# Shaping a minibinder against a Bet v I/Major latex protein domain

The target sequence: MENDQKPKWECHACVELVLGADQVWPFLADFFGMRKLLPALDICRPVEGIGGEPGCIRYCARYTGAPDNEETVKWATEKLLSIDNAQRSLSYKIIANNLGYESYMATMKVVPGGNNNKDGCKIEWSFVVEPVEGRTEEDMASHQDYILKTIAKSIEEAHQNDQ

The starting binder, 88 residues long: MSEKEKIKEEIKALQKYLFQAQFLYMLRKASNNPSAVREIYKSSIIDSKELEEIMEFARSTPMDRESLKKKIKEVEDKIDEAEKKLKQ

Predicted starting complex, target first:
């Protein structure tokens, strides 16, 4: 009966790339190829469905046992909700994780052009999530920005290697 | 079986191999950390058959961590190539 509308953080980040939108979008659309974008992932595997089609599910995991960190595994299982290759937009949600995320839903979009790069593009990444225990909204925004910059760098490096 | 169906079966086989290699790579990074191994098993929902296959893969694959990392990249590239053929 009662509505489950809980407070949520809304986080938005963007990053500019020198590559055009059509060069960048395939990297994001490749839902099962997340290790190319985030090389620190140890595992990215299909759990269900066909990559790039709504309803497909990926499992991503990373071992964080560096000498100066707690030795642990961080993981998330994520479901693609929608994808529009013409608009270069996709949405996904986290269906299970050990990161403390509840009700996480996100959109990623690639937009042609940018403030200082008319031949390039911009990746926009927005998500909503219930407040994460032990974190602030600012912490989440900083983490989002770091991850997005890592994704952009990975795409540019992959393109530089030229197939 | 059609040419597209053959390519889809190839992709499935490559994805299975890729997961086995990724899992082994992670295990070698987490050596002597049983709690990390248990967390992966629980979160990835690996059944006993998959576990047996991964252990046989590990036994028959004497690659060090760097060789395994290189092999993972190679298999990822093969999947990309197969997916391109599927779109032709």
């Amino acid at each position: 009966m009662e509505n489950d509308q809980k407070p949520k953080w809304e986080c938005h980040a963007c990053v500019e790339l020198v590559l055009g939108a059509d060069q960048v979008w395939p990297f994001l659309a490749d839902f099962f190829g997340m290790r190319k974008l985030l090389p620190a992932l140890d595992i990215c595997r299909p759990v269900e469905g066909i990559g790039g089609e709504p309803g497909c599910i990926r499992y991503c995991a990373r071992y964080t046992g560096a000498p100066d960190n707690e030795e642990t595994v961080k993981w998330a299982t994520e479901k693609l909700l929608s994808i529009d290759n013409a608009q270069r937009s996709l949405s996904y949600k986290i269906i299970a994780n050990n990161l403390g995320y509840e009700s996480y839903m996100a959109t990623m979009k690639v937009v042609p052009g940018g403030n200082n790069n008319k031949d390039g593009c911009k990746i926009e990444w927005s998500f909503v999530v219930e407040p994460v225990e032990g974190r602030t909204e600012e912490d989440m925004a900083s983490h989002q920005d770091y991850i997005l910059k890592t994704i952009a760098k990975s795409i540019e490096e992959a393109h530089q290697n030229d197939q | 079986m059609s040419e597209k169906e053959k390519i889809k079966e190839e992709i499935k086989a490559l994805q299975k191999y890729l997961f086995q290699a990724q899992f082994l790579y992670m295990l070698r990074k987490a050596s002597n950390n049983p709690s990390a191994v248990r967390e992966i098993y629980k979160s990835s929902i690996i059944d006993s058959k998959e576990l047996e296959e991964i252990m046989e893969f590990a036994r028959s694959t004497p690659m060090d961590r760097e060789s395994l990392k290189k092999k993972i990249k190679e298999v990822e590239d093969k999947i990309d190539e197969a997916e391109k053929k599927l779109k032709q």

Our target was a Bet v I/Major latex protein domain-containing protein from Thalictroideae. The site lay mostly on its strands, where Ile43, Tyr59, Tyr63, Val73 and Trp75 offered greasy and aromatic surface. Charged target residues, among them Arg35, Lys36, Asp42 and Arg45, shared the site.

The binder met the strands with helices 1 and 2 and a short loop, while helices 3 and 4 supplied salt bridges. Each mutant was built on the best design so far and compared with it. Every structure and binding verdict here came from computation, and none was measured.

## F19Q and S44D

With F19Q and S44D swapped in, the design ended up a far weaker predicted binder. In helix 1, Phe19 had rested against the target's Ile43 and Arg45; glutamine kept Arg45 but traded Ile43 for Pro46. In the binder's loop, Asp44 lost the serine's contact with target Tyr59. Both swaps put more polar groups near greasy surface, so either could have been responsible.

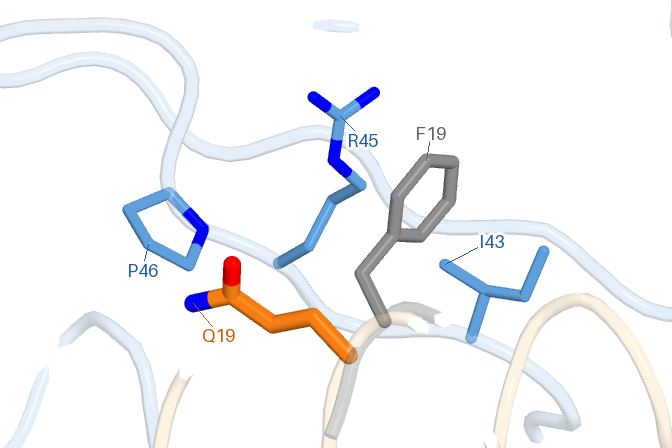
F19Q beside target Ile43, Arg45 and Pro46, with the old side chain gray, the new one orange and target residues blue. These views use one predicted model apiece and draw its polar contacts as dashes; a bond that most other predictions lack is treated as absent in the text.

## M26F and S43E

The M26F, S43E form was predicted to grip the target far less tightly. The binder's Met26 had nestled among target Asp42, Ile43, Ala61, Arg62, Tyr63 and Val73, and the stiffer phenylalanine missed Ala61. In helix 2, Glu43 hydrogen-bonded to target Tyr59 through its backbone but no longer lay against that residue. These modest shifts did not fully explain so large a drop.

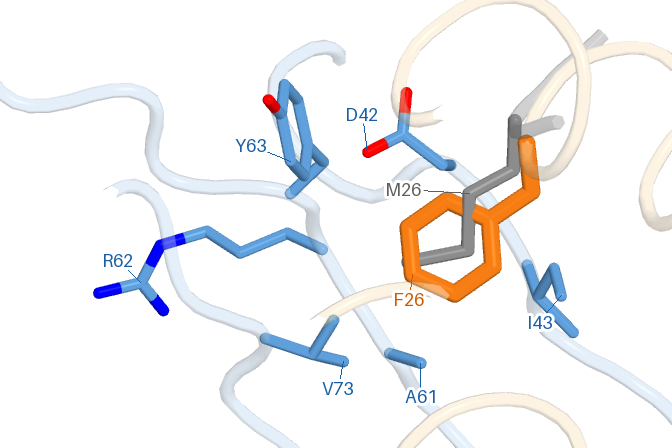
M26F among target Asp42, Ile43, Ala61, Arg62, Tyr63 and Val73.

## M26K and N33S

In the M26K, N33S mutant, the computed bond with the target was far weaker, and the binder could not be placed reliably. Lysine would have brought a charge into Met26's largely greasy seat, while serine may have been too short for the hydrogen bond from loop residue Asn33 to target Tyr63.

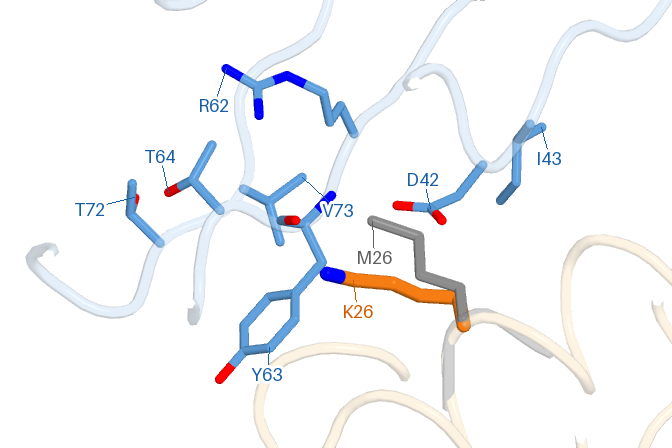
M26K laid onto the earlier design's pose, near target Asp42, Ile43, Tyr63 and Val73.

## Q22F and K29S

When Q22F and K29S were introduced into helix 1, the predicted verdict was severe impairment. Phe22 still touched target Ile43, but its ring could not replace glutamine's hydrogen bond to the backbone of target Cys44. Ser29 gave up the salt bridge to target Asp42. The binder's Met26 also lost part of its seat, suggesting that these polar links had helped position the helix.

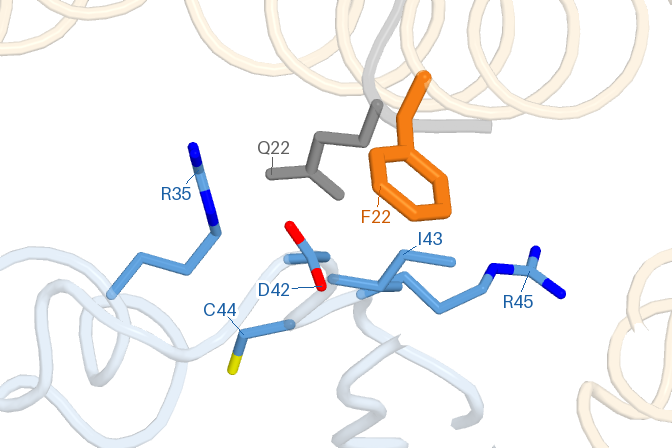
Q22F with target Arg35, Asp42, Ile43, Cys44 and Arg45.

## F19R and I72M

Swapping in F19R and I72M left a much weaker binder in the prediction. Arg19 abandoned target Ile43 and Arg45 for Pro46, perhaps because a charged chain replaced the ring poorly, especially beside another arginine. Position 72, in helix 4, only grazed the target before and after.

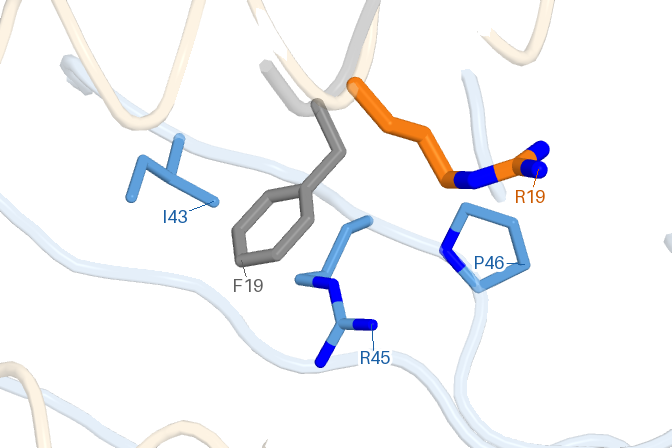
F19R beside target Ile43, Arg45 and Pro46.

## A30F and E39L

The A30F, E39L form had a far looser modelled grip, with no trustworthy bound arrangement. In helix 2, Glu39 had hydrogen-bonded to target Trp75 and Asn98, which a leucine side chain cannot do. The binder's small Ala30 had sat against target Tyr63, where phenylalanine may have lacked room.

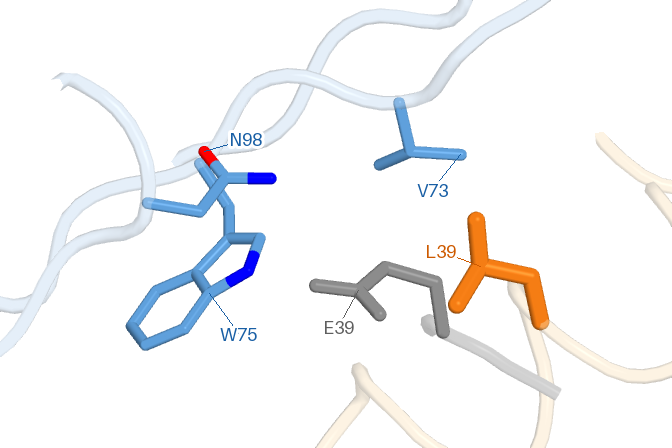
E39L laid onto the earlier design's pose, with target Val73, Trp75 and Asn98.

## S43V and S44V

In the S43V, S44V mutant, the predicted bond was stronger than in the starting design. At the end of helix 2, Val43 hydrogen-bonded to target Tyr59 through its backbone, kept Trp75 and added Val73, while neighbouring Val44 stayed against Tyr59. Small greasy side chains plausibly suited this patch better than hydroxyls.

Elsewhere, the binder's Asn33 and Ser35 gained hydrogen bonds to target Asp68, although its Glu39 let go of target Trp75. Both valines were carried forward.

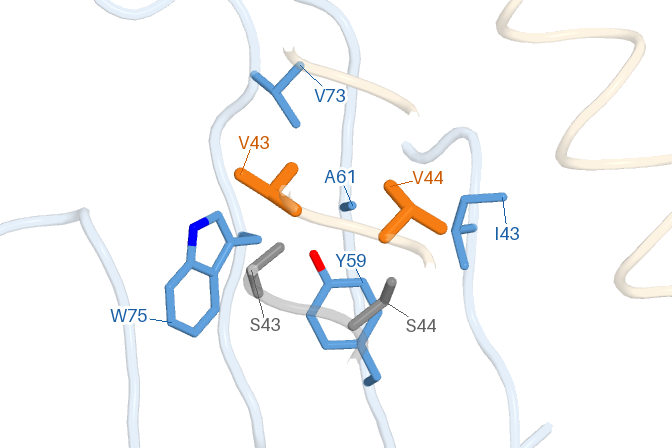
S43V and S44V with target Ile43, Tyr59, Ala61, Val73 and Trp75.

## F19Y and I72L

With F19Y and I72L introduced, the computed verdict was impairment. Tyr19 kept the ring's contacts with target Ile43 and Arg45 and even added a hydrogen bond to Arg45, while the binder's Leu72 remained at the fringe. Farther away, binder Asn33 lost its bond to target Asp68. The local contacts did not explain the decline, a reminder that an extra hydrogen bond guarantees nothing.

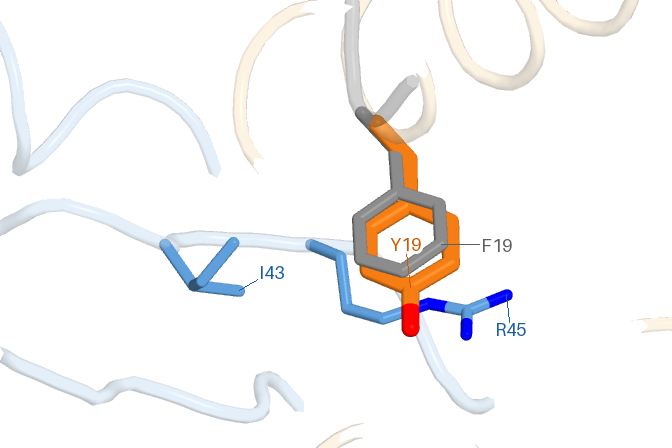
F19Y beside target Ile43 and Arg45.

## V43K and I45P

With V43K and I45P swapped in, the mutant was expected to bind about as well as the best design so far. Lys43 preserved valine's contacts, probably through its long carbon stem, and added a salt bridge to target Glu71. In the loop, Pro45 met target Tyr59 and made a backbone hydrogen bond to target Arg45. However, binder Ser35 lost its bond to target Asp68, and binder Glu39 left target Val73. Gains and losses may have cancelled, and the pair was not kept.

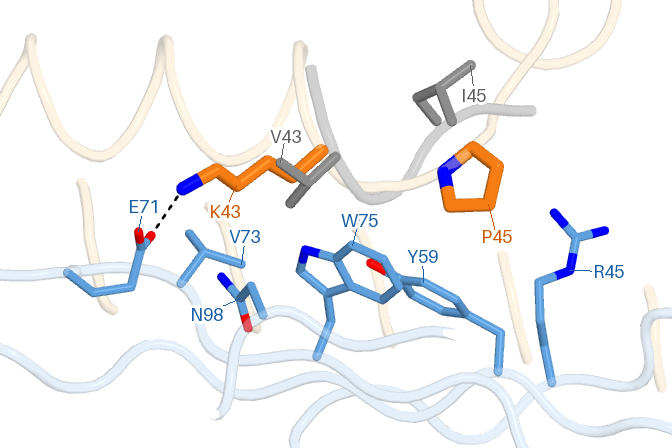
V43K and I45P with target Arg45, Tyr59, Glu71, Val73 and Trp75.

## F19D and K29S

The F19D, K29S form was predicted to hold on far less tightly, and its position on the target was uncertain. Helix 1 had given up both the ring that covered target Ile43 and the lysine that paired with target Asp42. Either loss could have mattered.

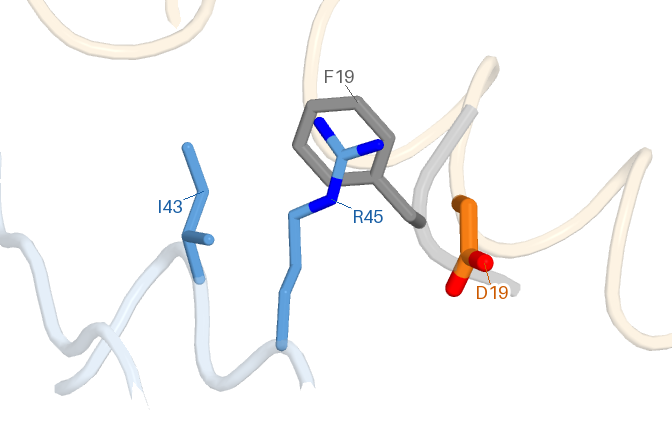
F19D beside target Ile43 and Arg45.

## F19M and D80M

In the F19M, D80M mutant, the modelled bond was far weaker, and no dependable complex emerged. Methionine kept binder position 19 greasy but lacked the flat ring. In helix 4, replacing Asp80 removed an awkward like charge near target Asp30, but also the charge that paired with target Lys36.

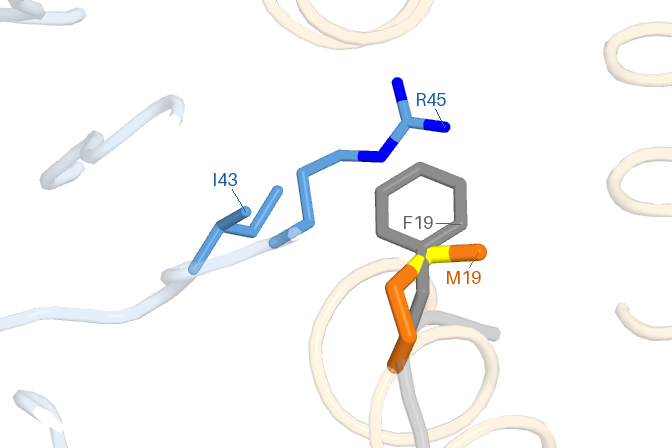
F19M beside target Ile43 and Arg45.

## I45P and K71L

When I45P and K71L were introduced, the predicted verdict was improvement. The binder's Ile45 had made no lasting contact, whereas Pro45 lay against target Tyr59 and formed a backbone hydrogen bond to target Arg45. Binder Val44 now reached target Ile43, and binder Lys29 settled against target Asp42.

Proline restricts the backbone and may have steadied the loop. Yet it had brought no net gain alongside V43K, so Leu71 in helix 4 may have contributed despite having no steady contact with the target. Both swaps were carried forward.

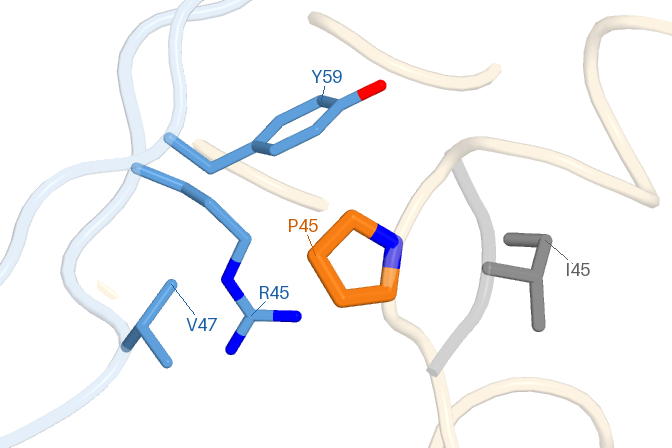
I45P with target Arg45, Val47 and Tyr59.

## V44W and P45Y

Swapping in V44W and P45Y produced a far weaker predicted binder. Neither large ring found a lasting contact, so these loop positions lost their hold on target Ile43, Arg45 and Tyr59. The hydrogen bond from binder Gln22 to target Cys44 vanished too, as though the extra bulk had shifted the whole binder.

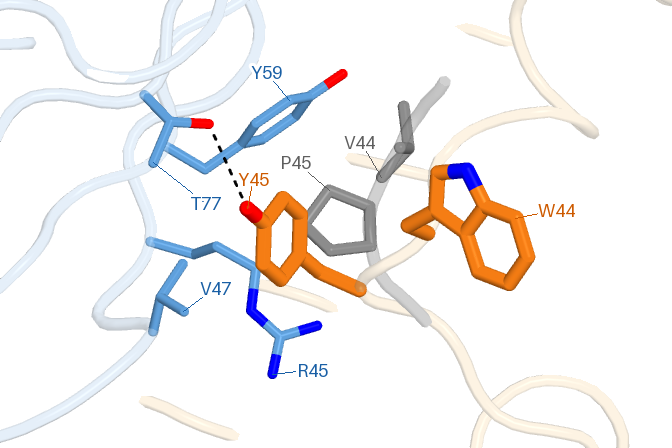
V44W and P45Y, with the old binder laid onto the new pose, near target Arg45, Val47, Tyr59 and Thr77.

## V44S and D80E

The V44S, D80E form was computed to grip much less tightly. Ser44 lost target Ile43 and only brushed Tyr59. The binder's Glu80 kept its charge, but lost the salt bridge to target Lys36 and sat near the negative Asp162 instead. Reach apparently mattered as well as charge, though the two swaps could not be separated.

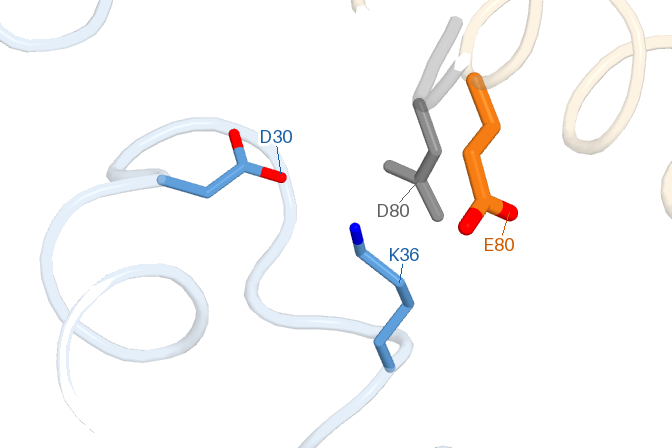
D80E with target Asp30 and Lys36.

## P45M and E50D

In the P45M, E50D mutant, the expected bond was far weaker than in the best design so far. The contacts did not show why. Met45 retained proline's partners and added target Val47, while Asp50 in helix 3 still paired with target Arg45. A floppier loop or a strained salt bridge was possible.

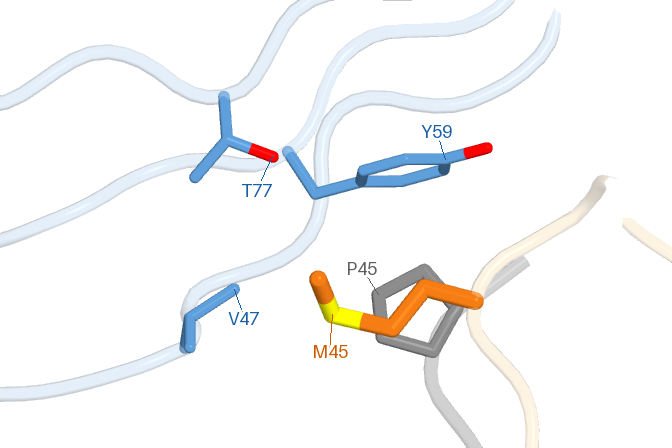
P45M with target Val47, Tyr59 and Thr77.

## A30L and A36L

Once A30L and A36L were introduced, the modelled verdict was heavy impairment. Both alanines, in helices 1 and 2, had rested on target Tyr63. Leu30 stayed there and added target Val73, but Leu36 moved to target Glu71 and Thr72, and the binder's Met26 lost Tyr63. The larger side chains probably crowded a close fit.

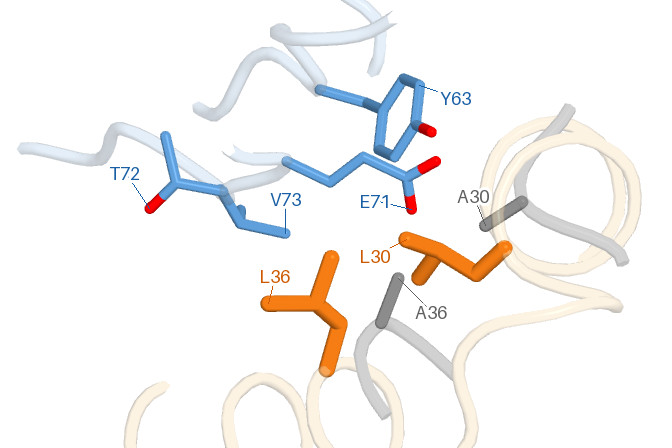
A30L and A36L with target Tyr63, Glu71, Thr72 and Val73.

## F19E and N33S

With F19E and N33S swapped in, predicted binding ended up far weaker, with no convincing placement on the target. One might have expected Glu19 to pair with target Arg45, but it sacrificed the ring that covered Ile43. Shortening binder Asn33 may also have broken its hydrogen bond to target Asp68.

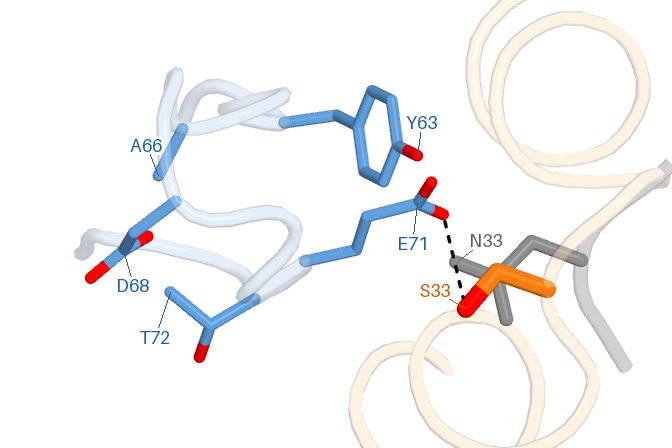
N33S with target Tyr63, Ala66, Asp68, Glu71 and Thr72.

## S35I and K84Q

The S35I, K84Q form was predicted to grip about as tightly as the best design so far. In helix 2, Ile35 leaned on target Asp68, which serine had only skimmed. In helix 4, Gln84 dropped a faint contact with target Asp162. Both positions seemed peripheral, and neither swap was kept.

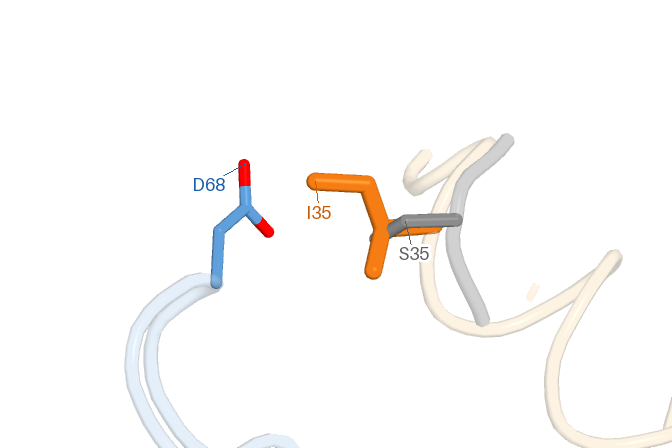
S35I beside target Asp68.

## What this target wants from a binder

The best design overall carried S43V, S44V, I45P and K71L, and its predicted binding was far better than the starting design's, with a confidently modelled interface.

Its sequence: MSEKEKIKEEIKALQKYLFQAQFLYMLRKASNNPSAVREIYKVVPIDSKELEEIMEFARSTPMDRESLKKLIKEVEDKIDEAEKKLKQ

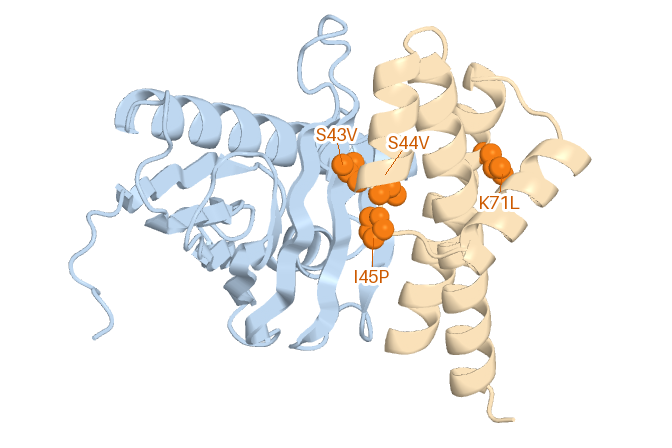
The final complex, with the target pale blue, the binder pale orange and side chains that differ from the start as orange spheres.

Because the swaps came in pairs, the lessons for single positions remain inferences. On helix 1, the predictions favored phenylalanine at 19 against target Ile43 and Arg45, and flexible methionine at 26 among target Ile43, Tyr63 and Val73. They favored alanines at binder positions 30 and 36 beside target Tyr63. At binder positions 43 to 45, they preferred two compact valines and a proline over the patch around target Tyr59 and Trp75, although lysine at 43 was tolerated alongside the proline.

Around this core, the favored design kept hydrogen bonds from its Gln22, Asn33 and Glu39 to target Cys44, Asp68 and Thr72, respectively. Its Lys29, Glu50, Glu76 and Asp80 formed salt bridges with target Asp42, Arg45, Arg35 and Lys36, in that order.

The predictions argued against replacing the binder's Phe19 or Met26, enlarging its alanines at 30 and 36, putting big rings at 44 and 45, and removing or resizing its salt-bridging side chains. They favored a close, greasy fit, bordered by polar partners of suitable charge and length.